# Mutating a minibinder against a Saprospirales amidohydrolase

The surface this binder covers is a stretch of beta sheet, its flanking helices and the nearby loops, on a nicotinamide-nucleotide amidohydrolase family protein from Saprospirales. All structures and outcomes here are computed predictions, and none has been checked at the bench.

Target: MAYLPNLGFVRVRVSGSGPDAGQLQAEIEGQANRIREQLGDLVYGQDDELLEAVIGNLLREHQLTISTAESCTGGFVAHLITSIAGSSDYFKGSIVAYANEIKEAVLGVRPETLMTHGAVSEATVREMVNGALRVMKTDLAIAISGIAGPGGGTPEKPVGTIWMAVGNGEETETFKLQAGKDRSKNIEYASNYALNFVRKFVLKHYATVKV

Starting binder: SEKEYHLTLNLLRFISQDLKPEDIKNLIYEFPYEKDGMKFKITITAKASKKNPQLQKIVAYIRELTQ

This is the structural model for those sequences.
């Protein structure tokens, strides 16, 4: 199990006892499904499943490869992915584009985008994800750029402002996360939410063909 | 004989913008209910702030669900 010591966790356990194992299991699974439907994308797995393992199985199921383009997370998303044995089956690489010059030179982020919208913006993460797809030639890429703190915030983009994008060359989705004020927690929140964003993207755009 | 079963849902970790290390607690909420003569329980276990709004929304939902 991978630990994120600066993040809290929440688990919802449905349990019971009785004389009929079948009825017991049916009620518990039914209740868990009702809770799953209400909580939606907040529920990423069950029992001993890790989010990064869930993503790996999902990527294998669809025969997809992924790369990362990280700024504020500093490589932590890649670290979480590679913490799963066998992740080389779907994970190809990462660019830590921490400075704007690296976003430009390696990922092809336009200087005009950085000047007009800043490094922490929807426009920048769209270009970062497209750059990662091109450079690393993967089916998917995830890009993250944000203000982890404690400094660097503005009234318009306070500390904890984090943009991320997931794309496959045909579809690109973006997400703005407003995290907290603690640098280490912000990096862990961003990394955890980026992984879940990959999960949601694959579930949305890669449906099972019904035969 | 008496059978047991359980299933645990894993939730995406919560964000607290003002969370301090001392505000993170080990929390347990238990909500027993009965159905068809069998006894059940929904248990929320968390390492989080008691004041976290997302946690409180989940607690309220589970309380309502089990009444």
């Amino acid at each position: 199990m991978a630990y994120l010591p600066n993040l809290g966790f929440v688990r919802v356990r449905v349990s019971g006892s009785g004389p009929d194992a079948g009825q017991l299991q049916a009620e518990i699974e039914g209740q868990a499904n009702r809770i799953r439907e209400q909580l939606g994308d907040l529920v990423y797995g069950q029992d001993d499943e890790l989010l990064e393992a869930v993503i790996g199985n999902l990527l294998r199921e669809h025969q997809l490869t992924i790369s990362t383009a990280e700024s504020c997370t500093g490589g932590f998303v890649a670290h979480l992915i590679t913490s799963i044995a066998g992740s080389s089956d779907y994970f190809k690489g990462s660019i830590v584009a921490y400075a704007n010059e690296i976003k430009e030179a390696v990922l092809g982020v336009r200087p005009e985008t950085l000047m007009t919208h800043g490094a922490v913006s929807e426009a920048t993460v769209r270009e970062m994800v497209n750059g990662a797809l091109r450079v690393m030639k993967t089916d998917l890429a995830i890009a993250i750029s944000g203000i982890a703190g404690p400094g660097g915030g503005t009234p318009e983009k306070p500390v904890g402002t984090i943009w991320m994008a997931v794309g496959n060359g045909e579809e690109t989705e973006t997400f703005k996360l407003q995290a907290g004020k603690d640098r280490s927690k912000n990096i862990e929140y961003a990394s955890n939410y980026a992984l879940n964003f990959v999960r949601k993207f694959v579930l949305k755009h890669y449906a099972t063909v019904k035969v | 004989s008496e059978k047991e079963y359980h299933l645990t849902l894993n939730l995406l970790r919560f964000i607290s913008q003002d969370l301090k290390p001392e505000d993170i607690k080990n929390l347990i909420y238990e909500f027993p209910y009965e159905k068809d003569g069998m006894k059940f329980k929904i248990t929320i276990t968390a390492k989080a702030s008691k004041k976290n709004p997302q946690l409180q929304k989940i607690v309220a939902y589970i309380r309502e669900l089990t009444q």

The binder has 67 residues. Its first and third strands pair with the target's backbone, and its helix lies against target I35 and its neighbors. Every mutation is in the binder, and each variant is compared with the template, meaning the best design so far.

## Variant 1: N10Y, L55M and L65Q

If N10Y, L55M and L65Q are tested together, they should come out level with the template. On the first strand, Y10 keeps the backbone pairing with target Y44 and G45, adding contact with R11 but dropping a hydrogen bond to E49. In the helix, M55 still meets target V10, while Q65 gives up leucine's hold on Q31 and I35. Gains and losses may cancel, and the template stays.

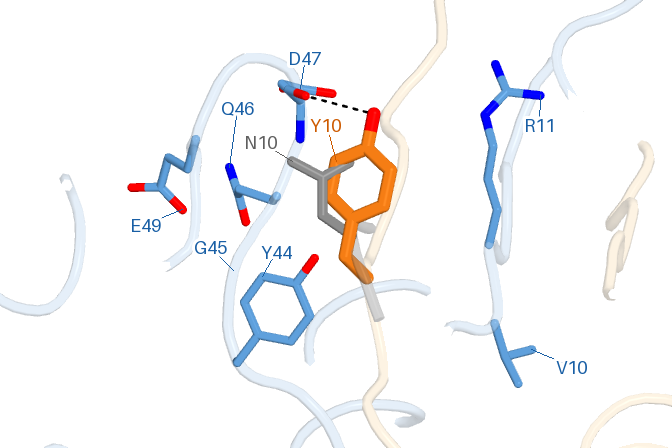
N10Y near target Y44, G45 and D47, with the old side chain gray, the new one orange and target residues blue. Throughout, dashed lines are the polar contacts of just the one model drawn; the description keeps to bonds found in a majority of the models.

## Variant 2: T8E, N10D and I44V

Combining T8E, N10D and I44V likely disfavors complex formation. Binder T8 and N10 anchor the strand to target Y44 through D47, but their acidic replacements make no lasting contact, and the binder moves. Repulsion from target D47 and E49 is plausible, though no mutation is isolated. Position 44, on the third strand, only grazes the target either way.

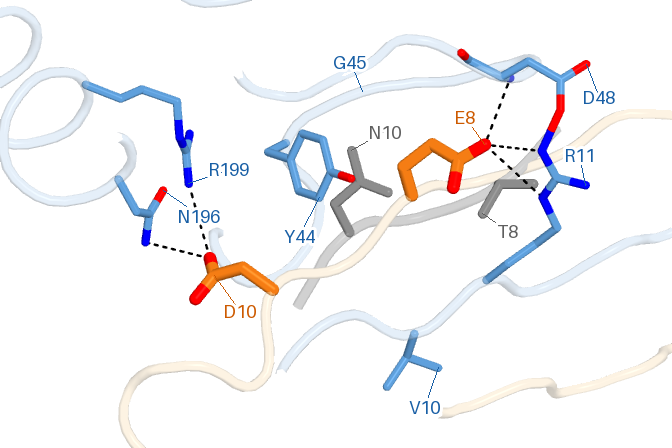
N10D and T8E near target R11, Y44 and G45, with the old binder laid onto the new pose.

## Variant 3: L12N

With L12N, the binder is expected to bind less tightly. The first-strand leucine pairs with the backbone of target L42 and nestles against L42, Y193 and N196. Asparagine only brushes this patch, probably because a small amide is a poor match for its largely nonpolar surface.

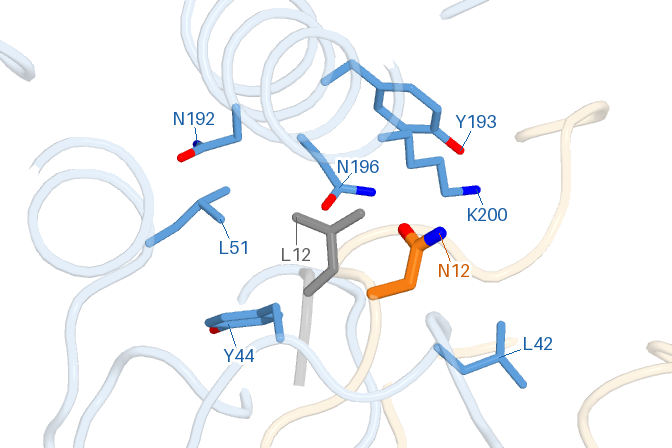
L12N near target L42, Y193 and N196.

## Variant 4: R13L

If the binder undergoes R13L, its complex is predicted to form more readily. The first-strand arginine lies against target L7 and G8, whereas leucine touches G8 and V10 and makes a backbone hydrogen bond to G8. Arginine gains that same bond in variant 1 without an overall benefit, so the advantage may come from replacing a charge in nonpolar surroundings. R13L joins the template.

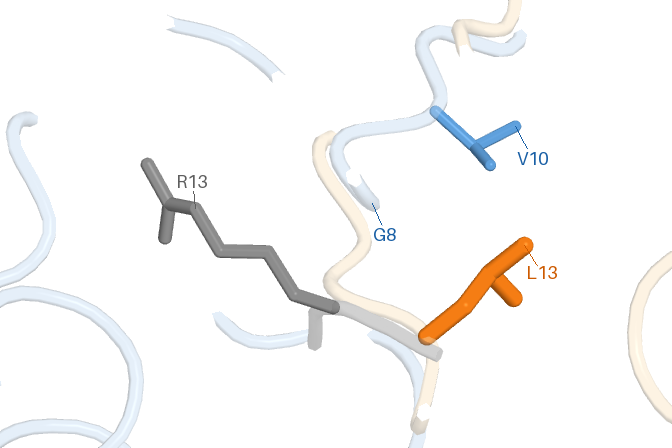
R13L beside target G8 and V10, with the old binder laid onto the new pose.

## Variant 5: L12N, L19V and Y61V

Together, L12N, L19V and Y61V should come out ahead of the template. The first strand slides along the target by two residues. Binder N12 leaves leucine's patch at target Y193 and N196 and takes over the old job of binder N10, pairing with target Y44 and G45 and hydrogen bonding to the backbone of D47 and E49. Binder F14 fills the vacated patch.

In the following loop, L19 has no lasting contact, but V19 pairs with target Q178 and touches L7, A179, G180 and Y189. In the helix, V61 trades target I35 for L39 and keeps Q38.

The new register probably explains why asparagine fits here and not in variant 3, but no mutation can claim the gain alone. All three enter the template.

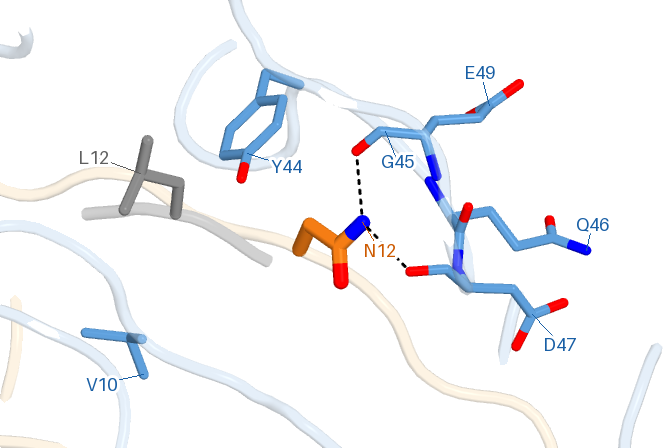
L12N near target Y44, G45, D47 and E49, with the old binder laid onto the new pose.

## Variant 6: L9F, N12S and L65E

The set L9F, N12S and L65E likely disfavors complex formation, and by a wide margin. Binder F9 keeps leucine's contacts with target I28, A32 and Q46. S12 retains the strand pairing but loses the bonds to target D47 and E49, while E65 lets go of Q31, R34 and I35. The binder shifts, and either loss could contribute.

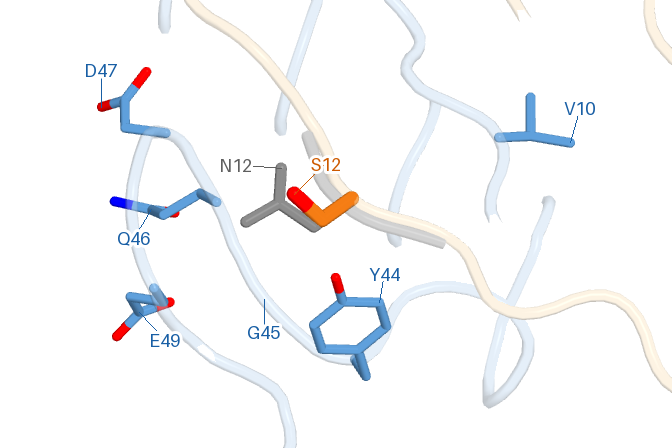
N12S near target Y44, G45, D47 and E49.

## Variant 7: N12T

With N12T, the binder is expected to bind about as tightly. Threonine keeps the strand pairing, and its hydroxyl bonds to the backbone of target G45 and Q46 instead of D47 and E49. This suggests that different polar groups can serve if they reach the target's backbone. The template keeps asparagine.

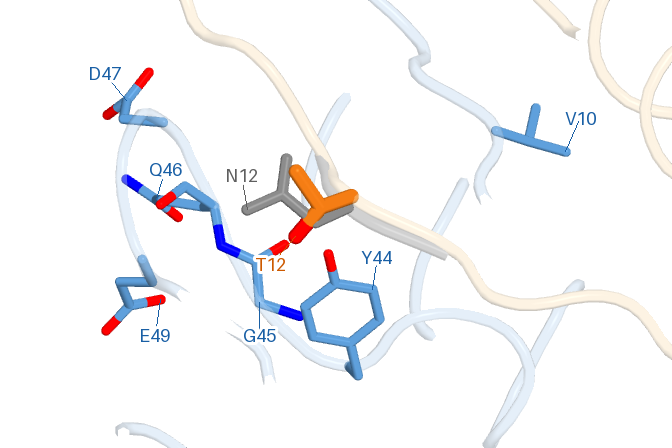
N12T near target Y44, G45 and Q46.

## Variant 8: K39D

If the binder undergoes K39D, its complex should form just as readily. Both residues pair the third strand with target S17 through backbone atoms alone, which probably explains why reversing the charge matters so little. K39 stays.

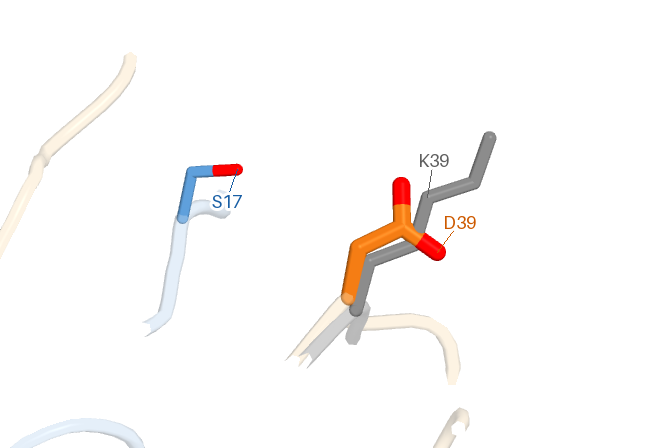
K39D beside target S17.

## Variant 9: L7M, L11S and D36H

If L7M, L11S and D36H are tested, they should come out far behind the template. The first strand slips out of register: binder position 7 pairs with target G18 instead of G16, and position 11 with V14 instead of V12. M7 leaves target L24 and Q25 for A21, and S11 swaps nonpolar contacts with A32, I35 and V43 for hydrogen bonds to Q46 and D47. Loop position 36 only skims target Q23 either way. Losing the L11 anchor is a plausible cause, though it is not isolated.

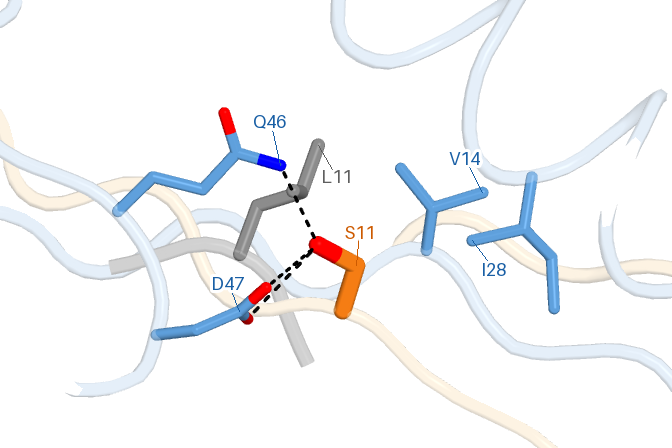
L11S near target V14, Q46 and D47, with the old binder laid onto the new pose.

## Variant 10: M38Q

M38Q likely disfavors complex formation. At the start of the third strand, methionine rests against target G18, Q23 and L24, whereas glutamine touches P19 and hydrogen bonds to Q23. Farther away, the binder's loop loses bonds to target Y193 and Q178, so the cost may not be purely local.

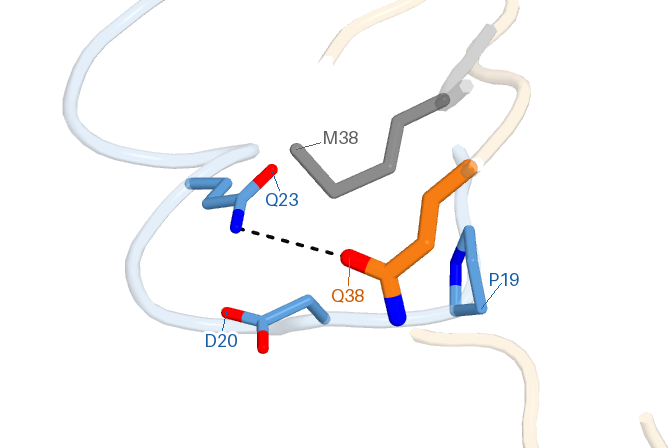
M38Q near target P19 and Q23, with the old binder laid onto the new pose.

## Variant 11: L7Y

With L7Y, predicted binding is about as tight as before. Tyrosine keeps the pairing with target G16 and the contacts with L24 and Q25, then reaches I28 and hydrogen bonds to E29. Binder Y33 meanwhile loses its bond to target E27 and its packing against Q31, perhaps offsetting the gain. L7 stays.

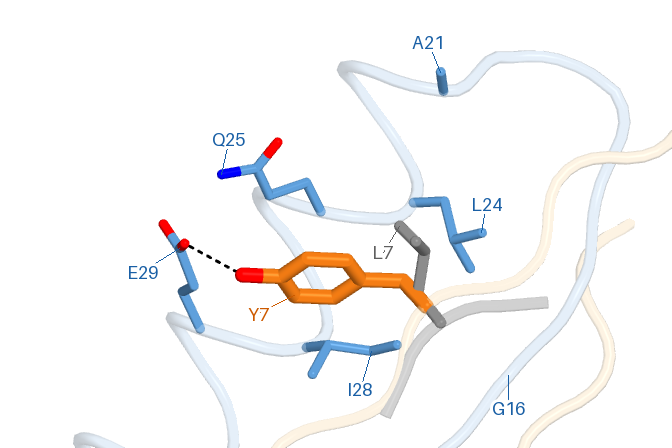
L7Y near target L24, Q25, I28 and E29.

## Variant 12: N10D, I44V and T45Q

If the binder takes N10D, I44V and T45Q, its complex is predicted to form as readily. In the current register, binder D10 turns a hydrogen bond with target R13 into a salt bridge, but also sits near the negative D47. On the third strand, Q45 adds a bond to target R11 and contact with L4, while V44 remains marginal. Attraction and repulsion may balance, and none of these is kept.

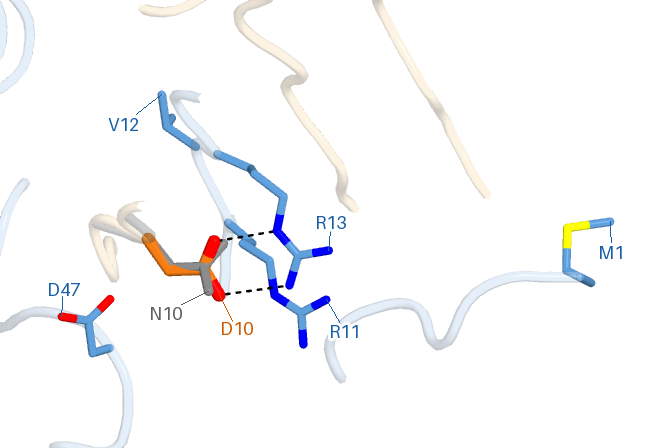
N10D near target R11, R13 and D47.

## Variant 13: S16N

S16N should come out level with the template. Either small polar loop residue touches target Y193 and hydrogen bonds to it, so the two seem interchangeable. Serine remains.

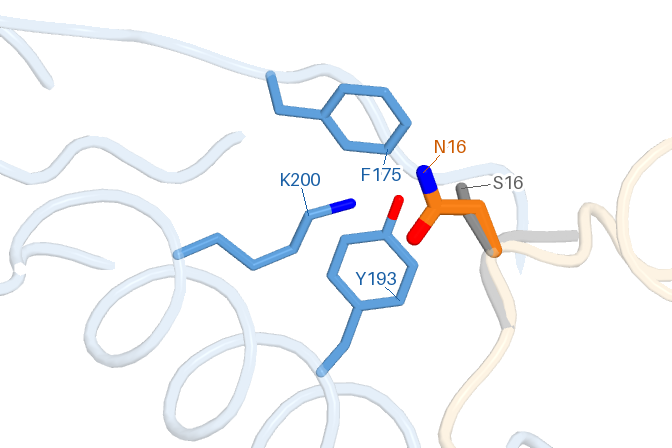
S16N near target F175 and Y193.

## Variant 14: Y5Q

Y5Q likely leaves complex formation unaffected. Near the start of the first strand, glutamine keeps the backbone bond to target G18 and the contact with A21, losing only P19. The ring appears dispensable, but Y5 stays.

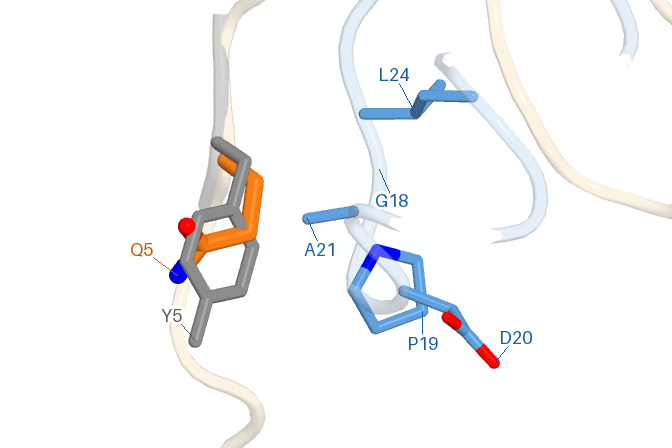
Y5Q near target G18, P19 and A21.

## Variant 15: N12I, D36A and M38N

With N12I, D36A and M38N, the binder is expected to bind much less tightly. Binder I12 still pairs with target Y44 and G45, but its side chain cannot hydrogen bond to D47 or E49. N38 loses methionine's contacts, A36 stays peripheral, and the binder repositions. The result fits a need for polar bonding at position 12, although M38N may share the blame.

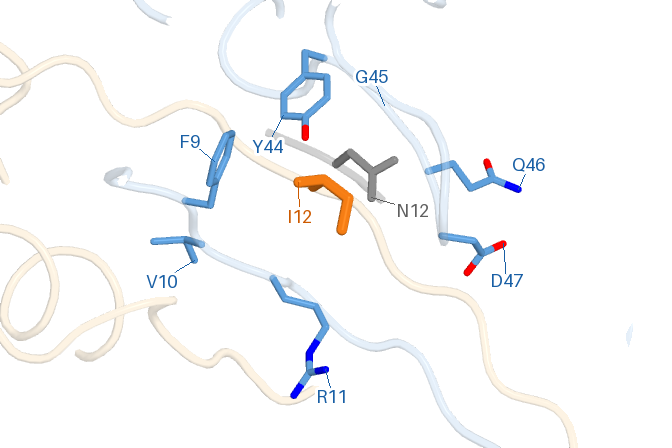
N12I near target Y44, G45, Q46 and D47.

## Variant 16: I15V, D18K and M38L

If the binder undergoes I15V, D18K and M38L, its complex should form about as readily. In the loop, V15 keeps isoleucine's contacts with target G8 and V10, and K18 still touches Q178 but loses the bond to its backbone. Binder L38 preserves the contacts with target Q23 and L24. Most of the fit survives, and the template is unchanged.

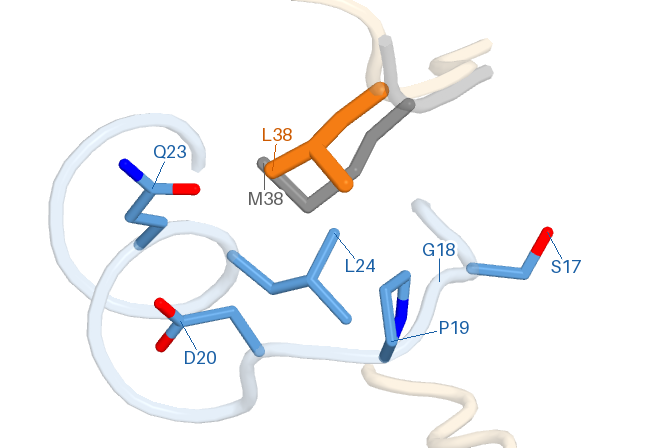
M38L near target G18, Q23 and L24.

## Variant 17: Y5R

If Y5R is tested, it should tie with the template. Like glutamine, arginine keeps target G18 and A21 and loses P19, again suggesting that the backbone matters most here. It is not adopted.

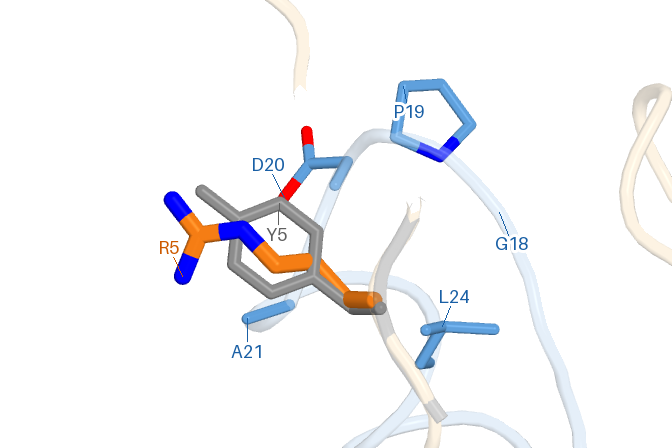
Y5R near target G18, P19 and A21.

## Variant 18: M38T

M38T likely makes little difference to complex formation. Threonine exchanges methionine's packing for a hydrogen bond to target Q23, and binder H6 gains a bond to target S17. Nonpolar bulk is apparently optional, and the local contacts do not explain why threonine is tolerated when glutamine is not. M38 stays.

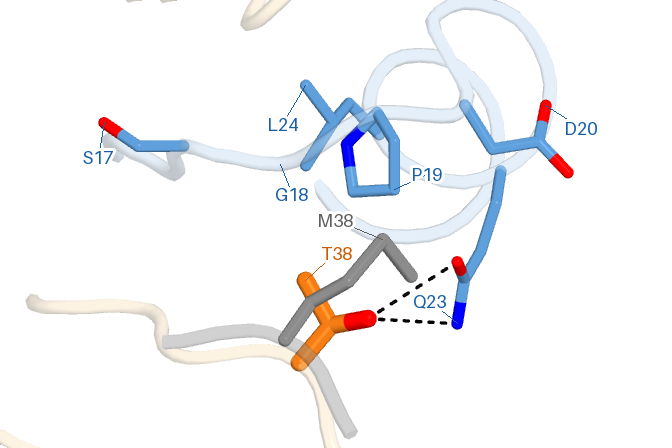
M38T near target G18, Q23 and L24.

## The resulting design

The best design is variant 5, carrying L12N, R13L, L19V and Y61V. Its modelled interface is confident, and it is predicted to bind far better than the starting binder.

Final binder: SEKEYHLTLNLNLFISQDVKPEDIKNLIYEFPYEKDGMKFKITITAKASKKNPQLQKIVAVIRELTQ

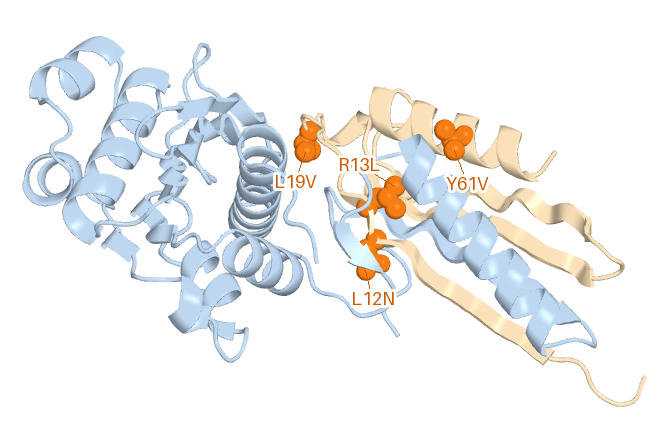
The final complex, with the target pale blue, the binder pale orange and side chains that differ from the start as orange spheres.

## What this target wants

The predictions favor backbone pairing along the target's strand from G8 to G18, with nonpolar side chains holding the register. Binder L7, L9 and L11 face the target helix running from L24 to I35, and L13 covers target V10 and V12. Binder F14 fills the patch at target Y193 and N196, and V19 reaches Y189. The third strand and the helix, including I62 and L65, complete the interface, though many of these roles rest on contacts alone.

Beside target Y44 and G45, the final register favors a side chain that hydrogen bonds to backbone, with asparagine or threonine at binder position 12. Positions 5 and 39 tolerate quite different side chains, position 7 accepts tyrosine, and position 16 takes serine or asparagine.

The predictions argue against glutamine at binder position 38 and against a small polar residue in the target's Y193 patch. Serine at 11, serine or isoleucine at 12, asparagine at 38, glutamate at 65 and paired acids near target D47 also deserve caution, though each appears only alongside other mutations. Above all, check the register before judging a mutation, because the same position can face a different part of this target once the strand slides.